Biochemist: The target is bacteriophage lambda head decoration protein D from Brevibacillus, or possibly one domain of it: MLTQDRNTKQMATADRLILPIAANTVIYQGGLVAINAAGEAVPAAATAGLKVAGRAEAHVDNRYSGTGENSIAVGRGIFLYRNSTANPVTAAQLLEDCFVEDDETVRVSTAGTNIRAGKVISLDAKGVWVEIR

The starting design is a 66-residue minibinder: DEDEDEEEEFARYVKELIRERKKNGALSSEDLIEIYLQLLSNDDFDMNDELIKIFKEAIIAVLASQ

Modelled complex:
Amino acid sequence: MLTQDRNTKQMATADRLILPIAANTVIYQGGLVAINAAGEAVPAAATAGLKVAGRAEAHVDNRYSGTGENSIAVGRGIFLYRNSTANPVTAAQLLEDCFVEDDETVRVSTAGTNIRAGKVISLDAKGVWVEIR
Amino acid sequence: DEDEDEEEEFARYVKELIRERKKNGALSSEDLIEIYLQLLSNDDFDMNDELIKIFKEAIIAVLASQ
């Protein structure tokens, strides 16, 4: 039985994850966040081995700290990201996957490295609505 | 075939949701997102690849018409 308060950690809330941030890394609020092979949060990129986790809920600067000294809350949901100019998502991809171009932009698949960003729910002049779960 | 009956029922439900939203004009991204969320929350249907394809075809047809 407890004899003092317990800091009972939570790993997720409804549609949210809390992840340790990689060393020498800045994560900007609203950006796409991926998990690398070491289980650390990084800005999403078209880099082999990354798995998209969601949208950054805050700006966190981990440039002057080691791995895991800071954490980022990452939200799951349907988010509006920029559509690639070079490799745009079109109506042909509705309810299909789109892929990471960078931490604010999604694209269709290419011959190079394709990191899944999420499911395309809608498109408009402002960008691509992406479901990340 | 039971799967074909479910697919026909789903297609009819999708058309009904689209029709309801179109009462307010052409479908927006917000309308599509809300329809999608309604389909996911409906316990009568288990969203599989076939039902997703039916939904996609219905949305493309509507967007082409407006």
């Amino acid at each position: 039985m407890l004899t003092q308060d317990r800091n009972t950690k939570q790993m997720a809330t409804a549609d949210r994850l809390i992840l340790p941030i990689a060393a020498n890394t800045v994560i900007y609020q609203g950006g796409l966040v991926a998990i690398n092979a070491a289980g650390e949060a990084v800005p999403a990129a078209a880099t082999a081995g990354l798995k998209v986790a969601g949208r950054a809920e805050a700006h966190v600067d981990n440039r002057y700290s080691g791995t895991g000294e800071n954490s980022i809350a990452v939200g799951r949901g349907i988010f509006l990201y920029r559509n690639s100019t070079a490799n745009p998502v079109t109506a042909a991809q509705l309810l299909e996957d789109c892929f990471v171009e960078d931490d604010e932009t999604v694209r269709v698949s290419t011959a190079g490295t394709n990191i899944r960003a999420g499911k395309v729910i809608s498109l408009d002049a402002k960008g691509v609505w992406v479901e990340i779960r | 075939d039971e799967d074909e009956d479910e697919e026909e029922e789903f297609a009819r439900y999708v058309k009904e949701l689209i029709r309801e939203r179109k009462k307010n004009g052409a479908l927006s991204s917000e309308d599509l997102i809300e329809i999608y969320l309604q389909l996911l929350s409906n316990d009568d249907f288990d969203m599989n690849d076939e039902l997703i394809k039916i939904f996609k075809e219905a949305i493309i047809a509507v967007l082409a018409s407006q």

Where does it sit?

Structural biologist: Its second helix lies across the target's strands, against Ile78, Ile121, Ser122 and Trp129, while its third meets target Leu94, Leu95 and Glu96. Every structure and binding outcome here is computed, not measured.

Biochemist: What are L40H and I52F together likely to do to binding?

Structural biologist: Likely diminish it greatly. Binder Leu40 originally grazes target Glu131, and binder Ile52 rests against target Leu95. The variant has no reliable placement, so neither new ring can be singled out. The starting design remains the current lead.

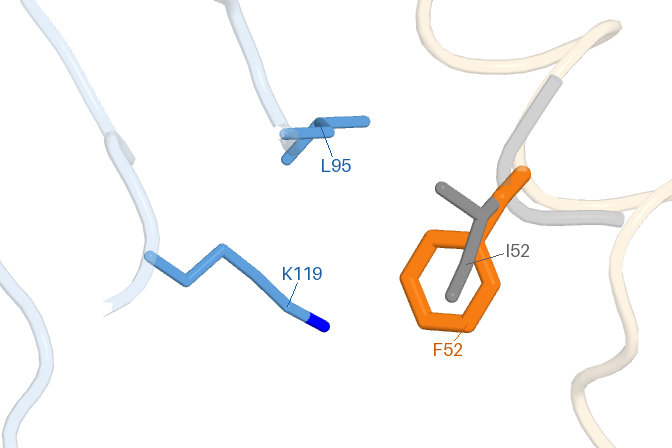
I52F near target Leu95 and Lys119, with the old side chain gray, the new one orange and target residues blue. In every panel, a dashed line is a polar contact in that particular model; the description keeps to bonds found in a majority of the models.

Biochemist: Describe the change in predicted affinity from E7Q with I33V.

Structural biologist: Predicted affinity rises, and both carry forward. Binder position 7 makes no lasting contact either way. The smaller Val33 keeps isoleucine's contacts with target Ile78, Ile121 and Trp129, and adds Met11. Binder Ser29 now hydrogen-bonds to target Ser122 through its backbone instead of its side chain, gains a bond to Trp129 and loses one to Leu123. The helix may settle differently, but neither substitution is isolated.

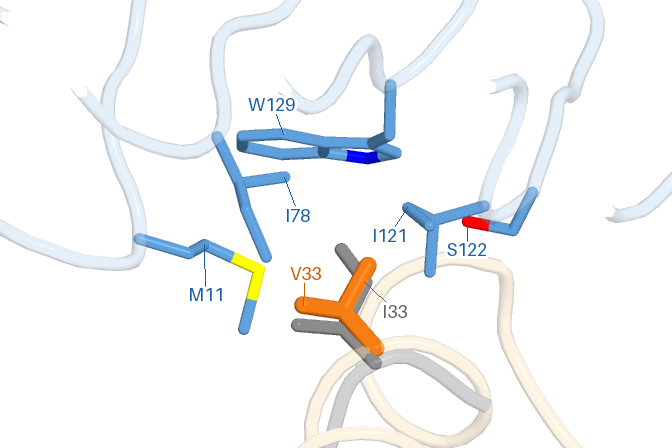
I33V among target Met11, Ile78, Ile121, Ser122 and Trp129.

Biochemist: True or false: the design with R21N and L40R binds less tightly than the current lead.

Structural biologist: True, it is predicted to bind far less tightly. Binder Arg21 has no stable target contact, and Leu40 only brushes target Glu131 and Arg133. The variant cannot be placed with confidence, leaving the cause open.

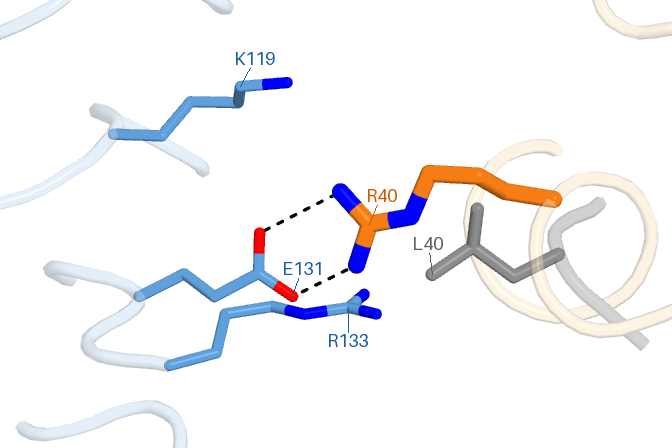
L40R near target Lys119, Glu131 and Arg133.

Biochemist: Does E34Q with E57N raise, lower or preserve binding?

Structural biologist: Lowers it, in the prediction. Binder Glu34 leans on target Met11, a contact glutamine loses, while binder position 57 stays unengaged. That lost packing may matter, as may removing two negative charges.

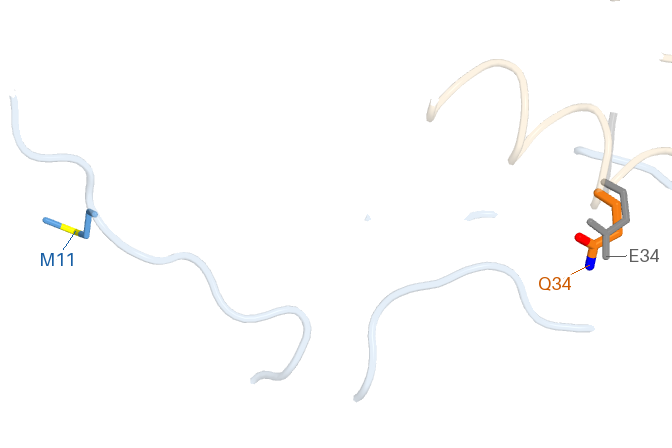
E34Q near target Met11.

Biochemist: Rate E50S as positive, negative or null for affinity.

Structural biologist: Null, most likely. Neither side chain at this spot on the binder's third helix holds a target contact, which fits the similar predicted affinity. The current lead keeps Glu50.

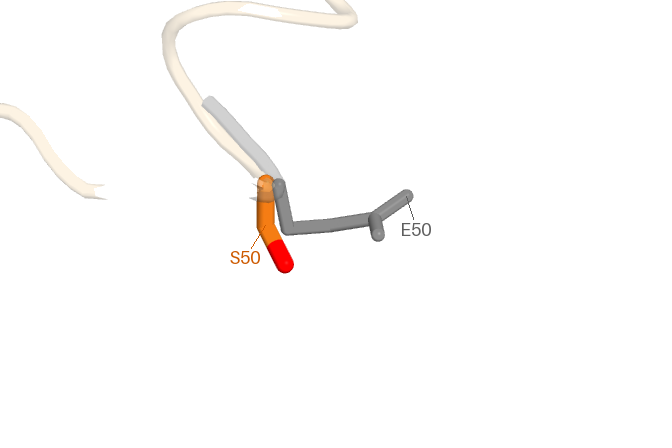
E50S, with no target residue close enough to draw.

Biochemist: What's your best estimate of whether K56M strengthens, weakens or preserves binding?

Structural biologist: Weakens it sharply, by this computed estimate. Binder Lys56 forms a salt bridge with target Glu96, hydrogen-bonds to the Ala92 backbone and lies against Leu94. Methionine is similarly long but lacks the charged amino group, probably why no dependable arrangement emerges.

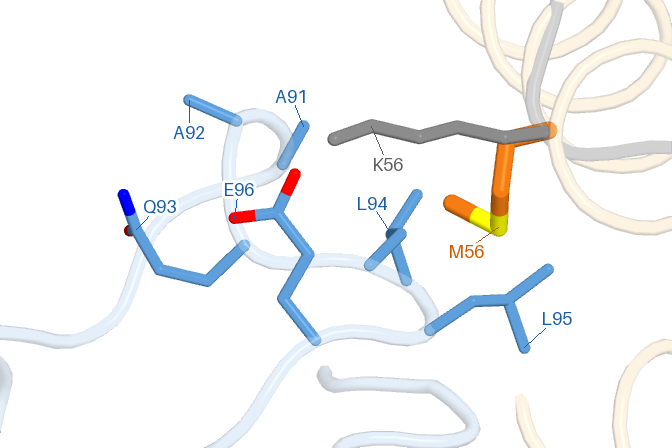
K56M laid onto the earlier design's pose, near target Ala92, Leu94 and Glu96.

Biochemist: What's I52T likely to do to binding?

Structural biologist: Likely diminish it. Threonine still touches target Leu95, but binder Lys56 loses its hydrogen bond to the target's Ala92 backbone. A smaller, more polar side chain may support the third helix less well in this design.

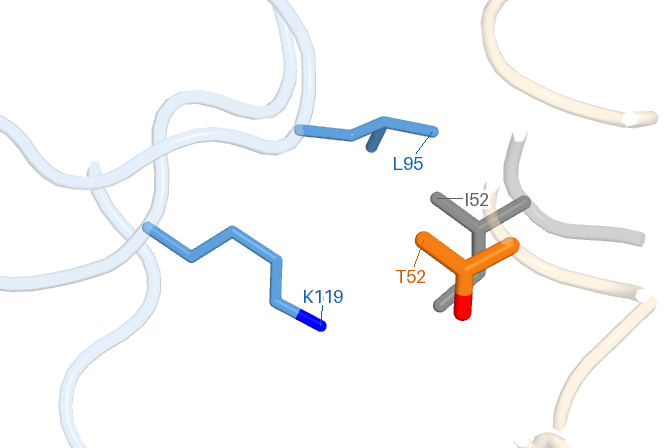
I52T near target Leu95 and Lys119.

Biochemist: How does predicted affinity change with V33I and L63V?

Structural biologist: Predicted affinity falls steeply. Binder Ile33 touches the same target residues as valine, including Met11, so that contact isn't peculiar to valine. Binder Ser29 reverts to its side-chain bond with target Ser122 and loses its bond to Trp129. Shortening binder Leu63 also removes a faint contact with target Leu94. Either substitution could be responsible.

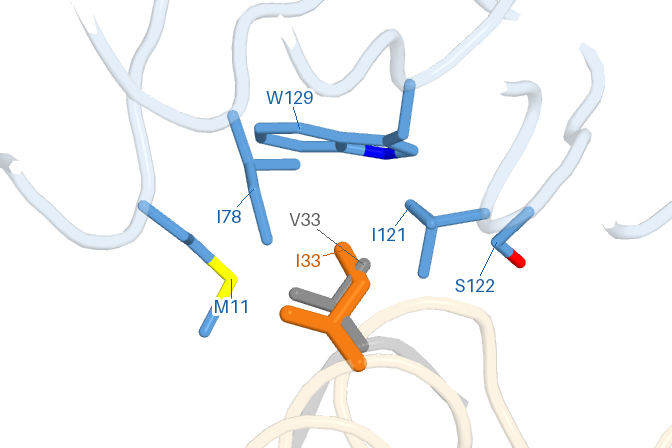
V33I among target Met11, Ile78, Ile121, Ser122 and Trp129.

Biochemist: True or false: the E30D design binds less tightly than the current lead.

Structural biologist: True, as modelled. Binder Glu30 lies against target Met11 and Trp129. Aspartate, one carbon shorter, loses the tryptophan contact yet stays near the like charge of target Asp124. Binder Ser29 also loses its bond to that tryptophan. Binder Lys56 shifts its packing from target Leu94 to Leu95, which binder Ile59 now touches too, but this apparently doesn't compensate.

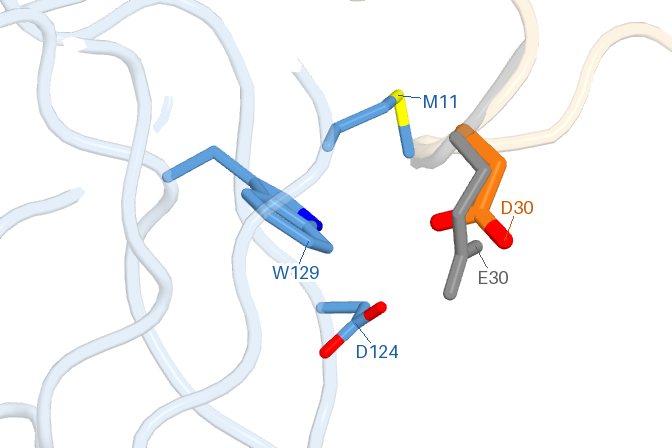
E30D near target Met11, Asp124 and Trp129.

Biochemist: Indicate whether S29I raises, lowers or preserves binding.

Structural biologist: Lowers predicted binding drastically. Binder Ser29 sits close against the target, hydrogen-bonding to Ser122, Asp124 and Trp129. Isoleucine removes the hydroxyl and adds branched bulk, and no convincing complex results. This design alone can't separate those effects.

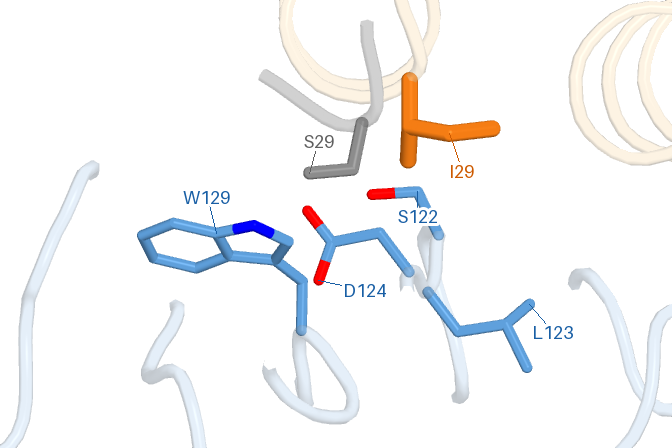
S29I laid onto the earlier design's pose, near target Ser122, Leu123, Asp124 and Trp129.

Biochemist: Would you rate S29A with I52T as positive, negative or null?

Structural biologist: Positive for predicted affinity, and both enter the current lead. Binder Ala29 keeps the backbone bond to target Ser122 and nestles against Leu123 and Asp124, while binder Thr52 still meets target Leu95. Since I52T alone hurts the same parent design, the gain points to alanine. The hydroxyl's bonds are evidently dispensable, suggesting that isoleucine's problem at position 29 is bulk.

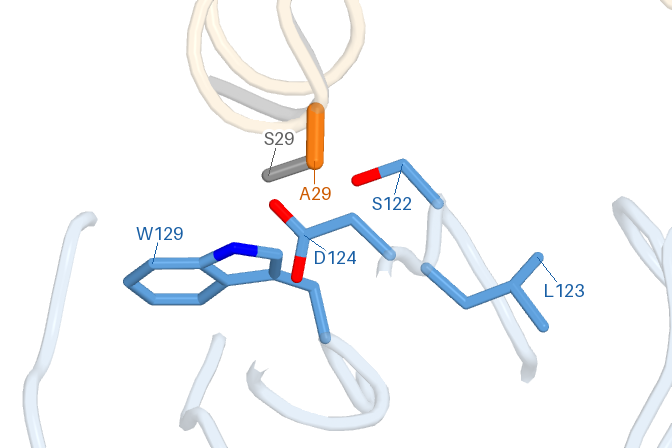
S29A near target Ser122, Leu123, Asp124 and Trp129.

Biochemist: Could you estimate whether L32I strengthens, weakens or preserves binding?

Structural biologist: Strengthens it, by this prediction, so it joins the current lead. Leucine and isoleucine both rest against target Ser122 from the second helix. Moving the branch may improve the fit, but the contacts don't explain the gain.

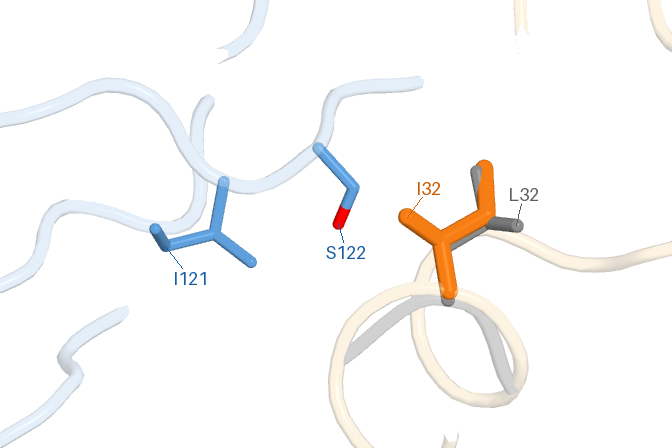
L32I near target Ile121 and Ser122.

Biochemist: What's L40R alone likely to do to binding?

Structural biologist: Likely diminish it severely. Where leucine skims target Glu131 and Arg133, arginine forms a salt bridge with Glu131 but approaches the target's positive Lys119 and Arg133, and the modelled binder sits differently. Repulsion from those neighbours plausibly outweighs the new pairing.

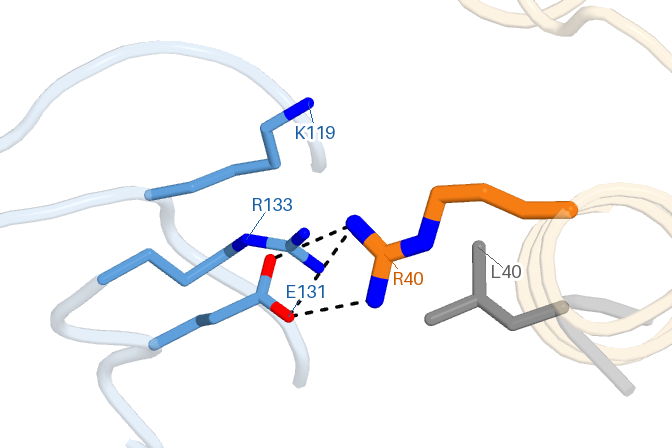
L40R beside target Lys119, Glu131 and Arg133.

Biochemist: Describe what I60K does to predicted affinity.

Structural biologist: Predicted affinity falls a long way. Both side chains only graze target Ala91 and Leu94 from the third helix, so the contacts offer little explanation. A charge beside these nonpolar residues may be costly, or the binder's own packing may suffer.

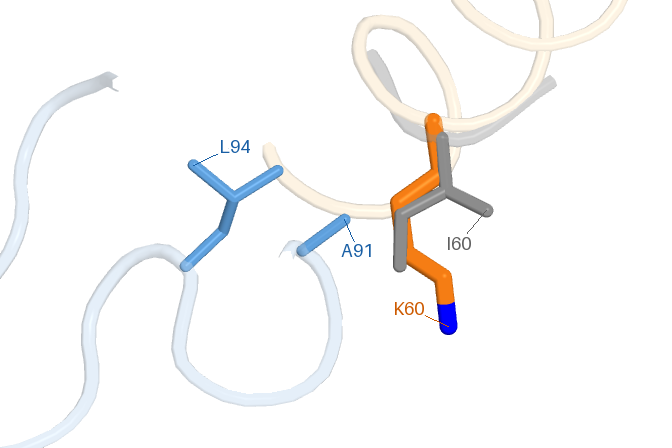
I60K near target Ala91 and Leu94.

Biochemist: True or false: the design with K15R and I60L binds less tightly than the current lead.

Structural biologist: False; predicted binding is roughly equal. Binder position 15 has no persistent contact either way. Binder Leu60 meets target Ala91 and Leu94 more fully than isoleucine does, without evident benefit. Neither substitution is kept.

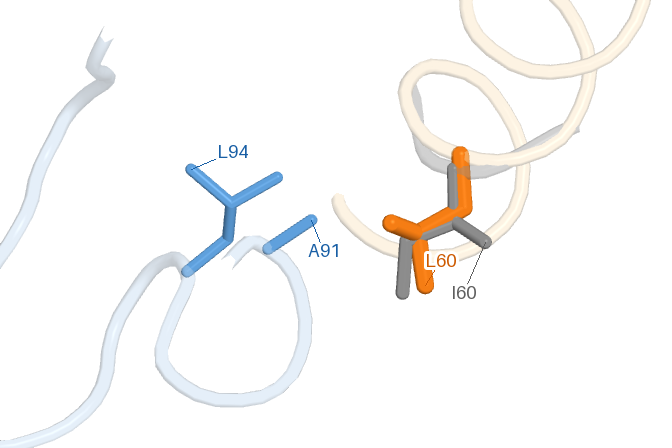
I60L near target Ala91 and Leu94.

Biochemist: Does D1S with L40R raise, lower or preserve binding?

Structural biologist: Lowers it greatly, as computed. The binder's first residue holds no target contact before or after. Binder Arg40 again pairs with target Glu131 near Lys119 and Arg133, and the binder again shifts. This matches L40R alone, so arginine is the probable cause.

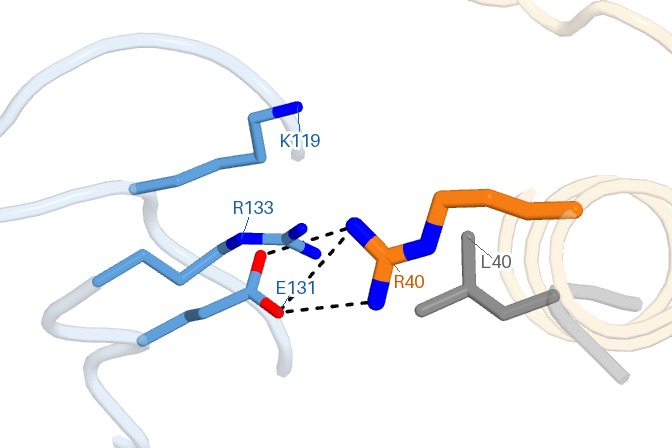
L40R with target Lys119, Glu131 and Arg133.

Biochemist: Which design comes out best overall?

Structural biologist: The one carrying E7Q, S29A, L32I, I33V and I52T, which has a confidently modelled interface and is predicted to bind far better than the start: DEDEDEQEEFARYVKELIRERKKNGALSAEDIVEIYLQLLSNDDFDMNDELTKIFKEAIIAVLASQ

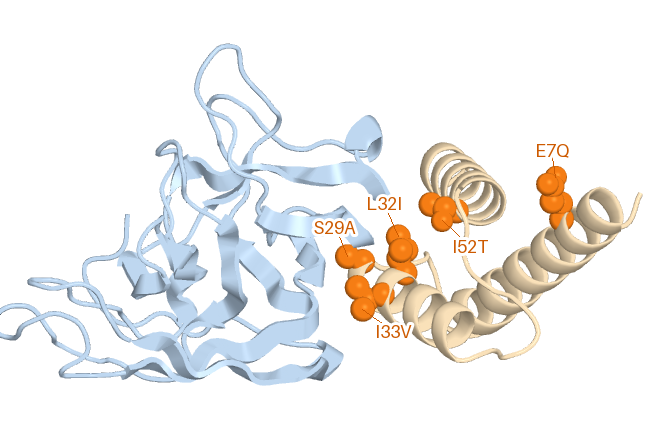
The final complex, with the target pale blue, the binder pale orange and side chains that differ from the start as orange spheres.

Biochemist: So what does this target want from a binder?

Structural biologist: The predictions favor a compact, largely nonpolar face on the second helix. That means alanine at binder position 29, its backbone bonded to target Ser122, and isoleucine at 32. Valine at 33 appears to suit the target's Ile78, Ile121 and Trp129 patch, though it never changes alone. Binder Glu30 has the reach to meet target Trp129 and, in the final design, Lys126.

On the third helix, they favor lysine at 56, pairing with target Glu96, and isoleucine or leucine at 60. Binder Tyr36, Leu37 and Phe55 cover the target surface around Ile78 and Leu95, with the tyrosine bonding to target Glu131, but no design varies them. Binder Thr52 is carried along with no demonstrated benefit.

The predictions argue against bulk at binder position 29, a shorter acid at 30, losing the charge at 56 and adding lysine at 60. They also favor leucine over arginine at 40, where the available salt bridge lies among the target's own positive charges.